The target is dTTP/UTP pyrophosphatase from Bacteroidota.

Target sequence: MFKNLINKKIILASKSSRRQELLKGLGLSFEIKTKEIDEDFPNTIEACNVATFLAKKKAKAFELSIDEILITSDTTVLLTDRILNKPKNSQEAIEMLQSLSGNTHEVCTGVCIKSANREVIFSDFTSVTFKPLSMNEIEYYIKHFQPFDKAGSYGIQEWIGFIGIEKIEGCYYNVMGLPLSKLYQELLDF

Starting minibinder: RTSEEELADSRDMIAMIQGMMRDLEDAGKLRSEEGRDAYQLLQYALAYWRMRRADMEVQVAAERAQ

All structures and outcomes here are computed predictions, and binding has not been measured.

## Variant 1: positions 44 and 51

The starting binder receives two mutations in helix 2: Y to K at position 44 and M to L at position 51. Y44 rests against target Y172 and Y173, while M51 only grazes target E21 and G25.

Predicted affinity is much lower, and the binder cannot be placed reliably. Losing the aromatic contact is a plausible cause, although the mutations are not tested separately.

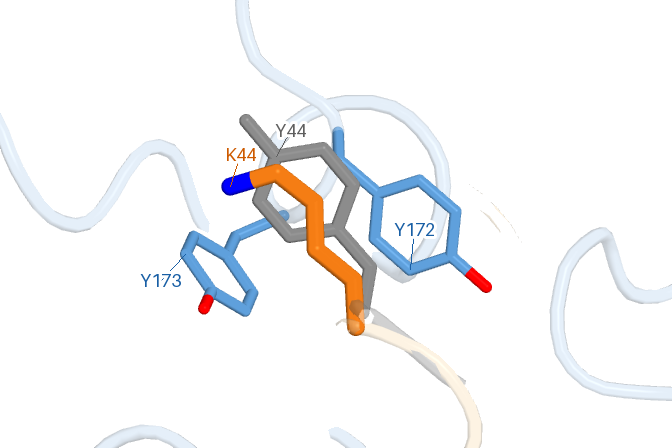
Y to K at position 44 near target Y172 and Y173, overlaid on the earlier pose, with the old side chain gray, the new one orange and target residues blue. Here and below, any dashes link polar atoms that lie close in one sampled model; the text goes by what most predictions agree on, which may be fewer bonds.

## Variant 2: positions 48 and 52

Also in helix 2, Y to R at position 48 accompanies R to W at position 52. Y48 touches target R18, E21, Q157 and M176, and R52 forms a salt bridge with that same glutamate.

The pair lowers predicted affinity sharply, leaving the binding geometry uncertain. Either a new positive charge near target R18 or the loss of the salt bridge could contribute.

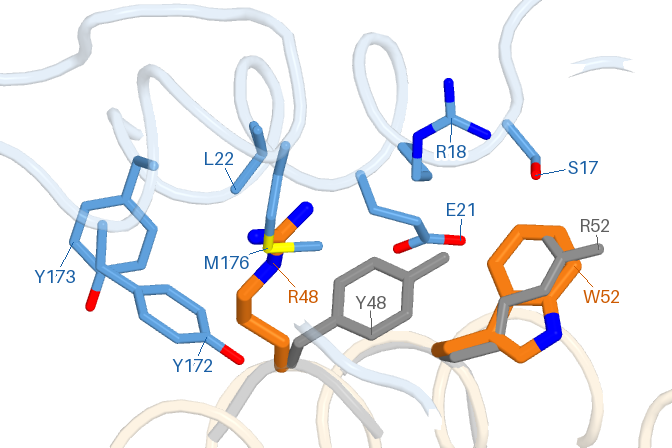
Y to R at position 48 and R to W at position 52, overlaid on the earlier pose near target R18, E21 and M176.

## Variant 3: positions 17 and 49

This variant combines I to Y at position 17, in helix 1, with W to L at position 49, in helix 2. I17 contacts target F162, while W49 lies against target Q157 and hydrogen bonds to its backbone.

Predicted affinity is far lower, with no dependable model of the complex. Leucine's side chain cannot donate the hydrogen bond, and tyrosine may crowd target F162.

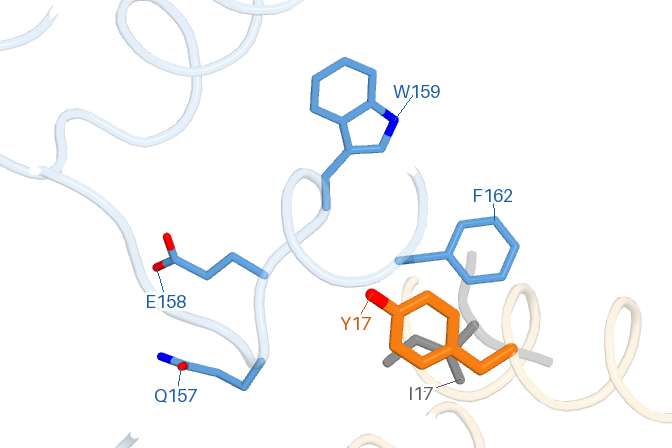
I to Y at position 17, with target Q157, E158, W159 and F162.

## Variant 4: position 20

The mutation is M to F at position 20, where the helix 1 methionine touches target F162.

Predicted affinity is higher, and this variant replaces the starting design as the current lead. F20 keeps that contact and also reaches target W159 and I163. Its broad ring probably covers this hydrophobic patch more fully than a slender methionine does.

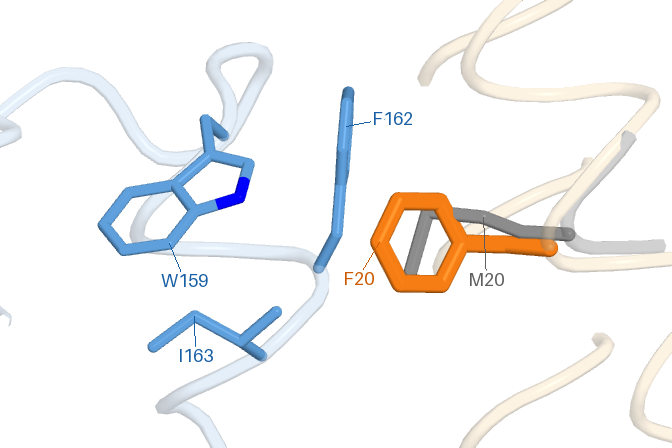
M to F at position 20, with target W159, F162 and I163.

## Variant 5: position 17

I to L at position 17 alters another binder residue that leans on target F162.

Relative to the current lead, predicted affinity is much lower, and the binder's placement is uncertain. Leucine has the same size but branches farther from the backbone, so shape may matter. The contacts do not explain so large an effect.

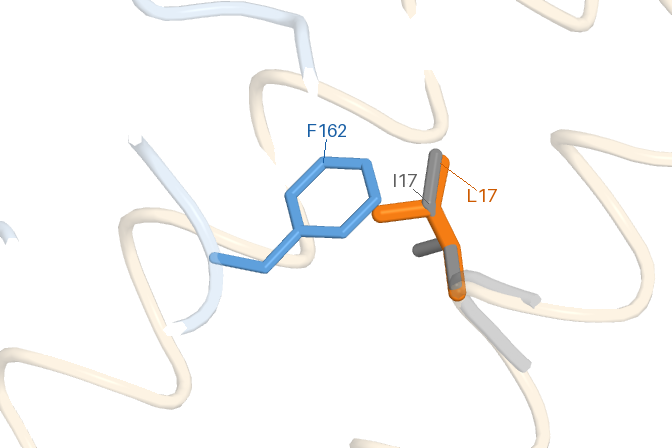
I to L at position 17, beside target F162.

## Variant 6: positions 13 and 51

Here M to T at position 13 is paired with M to R at position 51. M13, in helix 1, lies against target F145, E158 and F162, whereas M51 sits at the fringe of the interface.

The result is a far lower predicted affinity and no trustworthy bound arrangement. Threonine may be too short and polar to replace M13, but an effect of the arginine cannot be excluded.

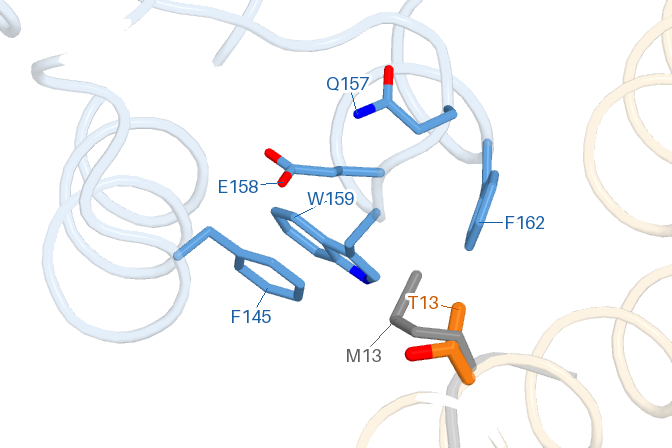
M to T at position 13, overlaid on the earlier pose near target F145, E158 and F162.

## Variant 7: position 45

In helix 2, A to R at position 45 replaces a methyl group that meets target Q157.

Predicted affinity falls steeply, and the complex cannot be modelled with confidence. The helix probably approaches the target too closely here to accommodate a long, charged side chain.

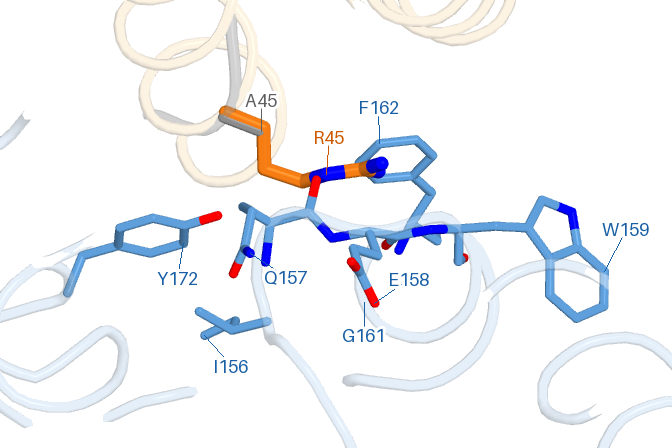
A to R at position 45, overlaid on the earlier pose near target Q157, F162 and Y172.

## Variant 8: position 9

D to F at position 9 changes a helix 1 residue that has no consistent contact with the target.

Predicted affinity is much higher, so the current lead now carries both F9 and F20. The new ring settles against target F145. It likely extends the hydrophobic face of helix 1 over an aromatic surface that a charged aspartate suits poorly.

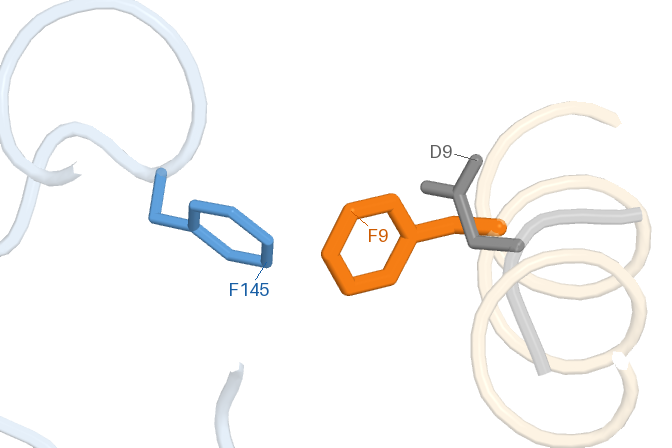
D to F at position 9, beside target F145.

## Variant 9: positions 20 and 55

F to M at position 20 comes with D to G at position 55. F20 covers target W159, F162 and I163. D55, in helix 2, forms a salt bridge with target K24 but also touches the like-charged target E21.

Together they give a lower predicted affinity. M20 reaches only target F162, and G55 makes no lasting contact. The loss agrees with variant 4, although glycine may add to it by removing the salt bridge and loosening the helix.

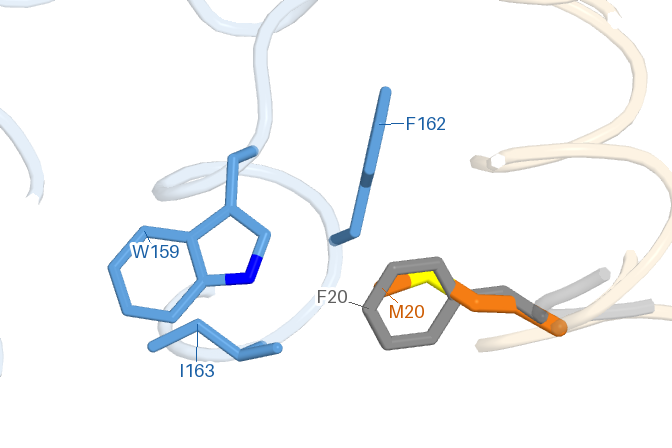
F to M at position 20, with target W159, F162 and I163.

## Variant 10: positions 55 and 58

Helix 2 receives D to S at position 55 and V to A at position 58. D55 faces attraction from target K24 and repulsion from target E21, while V58 does not regularly meet the target.

Predicted affinity is higher, and both mutations join the current lead. S55 hydrogen bonds to target E21 and K24, and A58 remains outside the interface. A neutral hydroxyl plausibly suits this mixed pair of charges better than a carboxylate, though its contribution is not isolated.

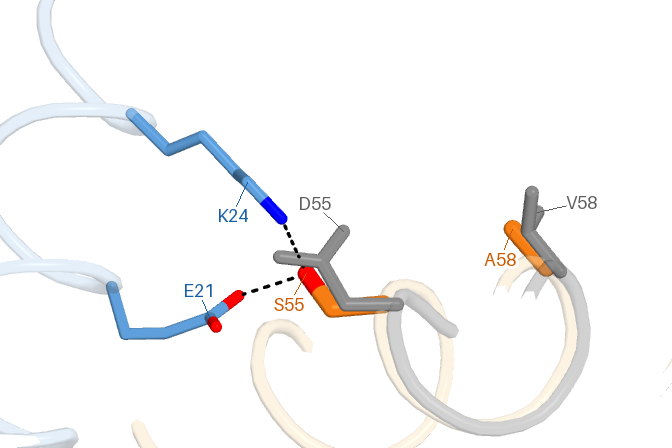
D to S at position 55 and V to A at position 58, with target E21 and K24.

## Variant 11: position 13

M to K at position 13 replaces the side chain spanning target F145, E158 and F162.

This variant has a much lower predicted affinity. K13 retains only target F145. Elsewhere, binder A45 loses contact with target F162, and binder S55 loses its hydrogen bond to target K24. Even with a glutamate nearby, the site appears to need nonpolar character as well as length.

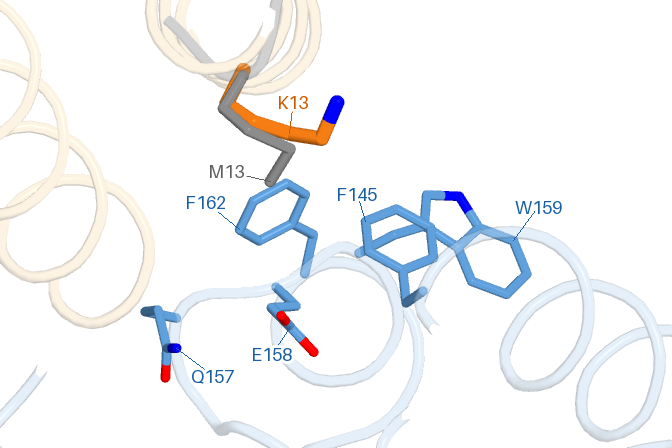
M to K at position 13, with target F145, E158 and F162.

## Variant 12: position 48

Y to L at position 48 exchanges the ring lying among target R18, E21, Q157 and M176 for an aliphatic group.

Predicted affinity drops far below that of the current lead. L48 touches target Y172 and M176, while binder M13 loses target E158 and binder S55 loses its hydrogen bonds to target E21 and K24. These distant changes suggest that the tyrosine helps seat the whole binder.

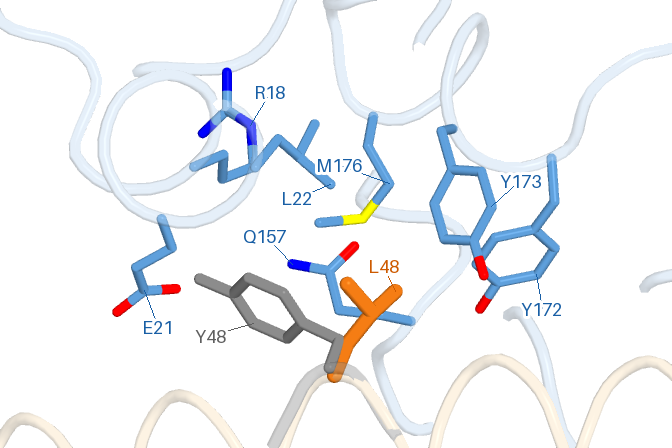
Y to L at position 48, with target R18, E21, Q157, Y172 and M176.

## Variant 13: position 44

Y to H at position 44 puts a different ring against target Y172 and Y173.

Predicted affinity is essentially unchanged, and the current lead keeps Y44. H44 preserves both contacts and adds a hydrogen bond to target Y173. A flat ring may be the main requirement, with the extra bond bringing no evident net gain.

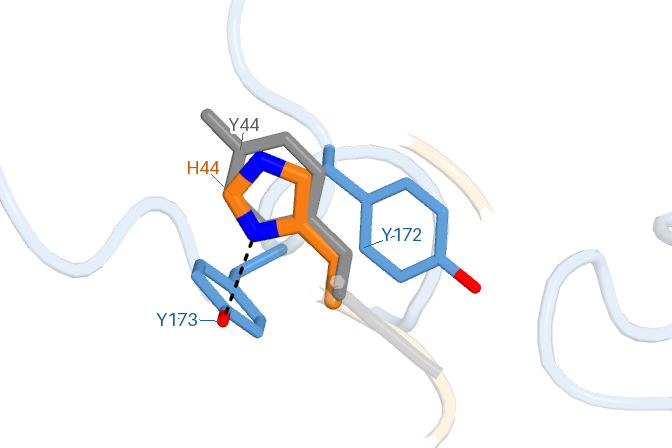
Y to H at position 44, with target Y172 and Y173.

## Variant 14: position 17

I to A at position 17 shortens a side chain that contacts target F162.

There is little change in predicted affinity, and I17 stays in the current lead. A17 still touches target F162. Read with variants 3 and 5, this suggests that the position tolerates less bulk more readily than bulk in a different place.

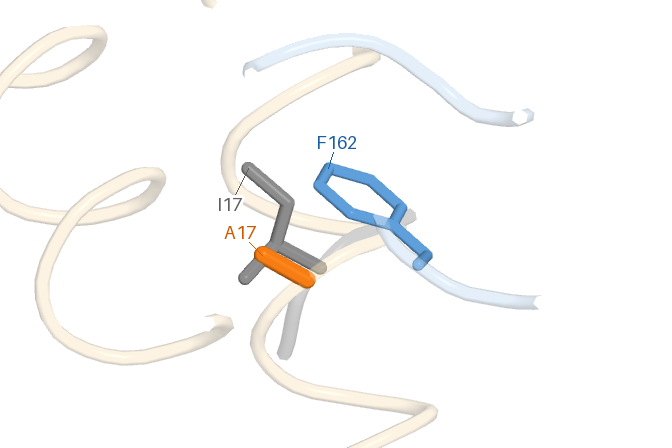
I to A at position 17, beside target F162.

## Variant 15: position 48

Y to Q at position 48 places a polar amide where the tyrosine meets target R18, E21, Q157 and M176.

Predicted affinity is much lower, and no reliable binding mode emerges. Since neither leucine nor glutamine substitutes for it, tyrosine probably fits through its combination of a broad ring and a polar tip.

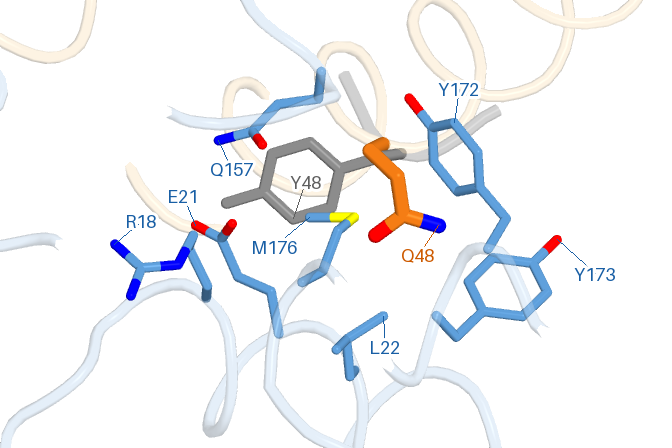
Y to Q at position 48, with target R18, E21, Q157 and M176.

## What the predictions favor

The best design is variant 10, whose interface is confidently modelled and whose predicted affinity is much higher than that of the start. It carries D to F at position 9, M to F at position 20, D to S at position 55 and V to A at position 58.

Final sequence: RTSEEELAFSRDMIAMIQGFMRDLEDAGKLRSEEGRDAYQLLQYALAYWRMRRASMEAQVAAERAQ

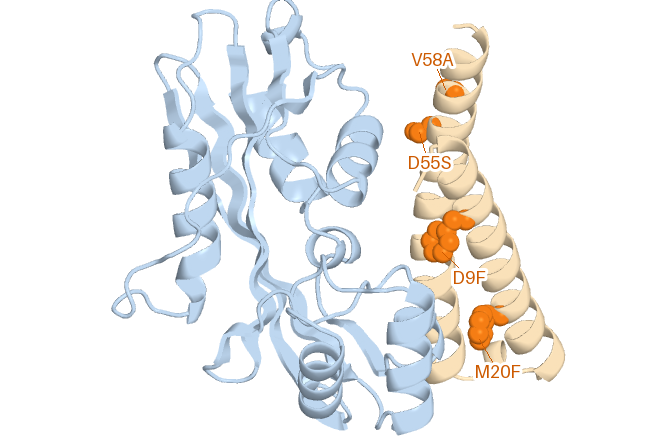
The final complex, with the target pale blue, the binder pale orange and side chains that differ from the start as orange spheres.

On binder helix 1, the predictions favor a long hydrophobic face: F9 against target F145, M13 spanning target F145 and F162, and F20 covering target W159, F162 and I163. Binder M16 and, from helix 2, L41 and L42 add nonpolar contacts, but are not varied.

On helix 2, they favor a ring at position 44, a small residue at 45, tyrosine at 48 and probably a neutral hydrogen bonding group at 55. W49 and R52 supply a hydrogen bond to target Q157 and a salt bridge to target E21, respectively, though neither is tested alone.

The changes to avoid are short polar or charged residues at binder position 13, leucine and possibly larger residues at 17, a long charged side chain at 45, and loss of the tyrosine at 48.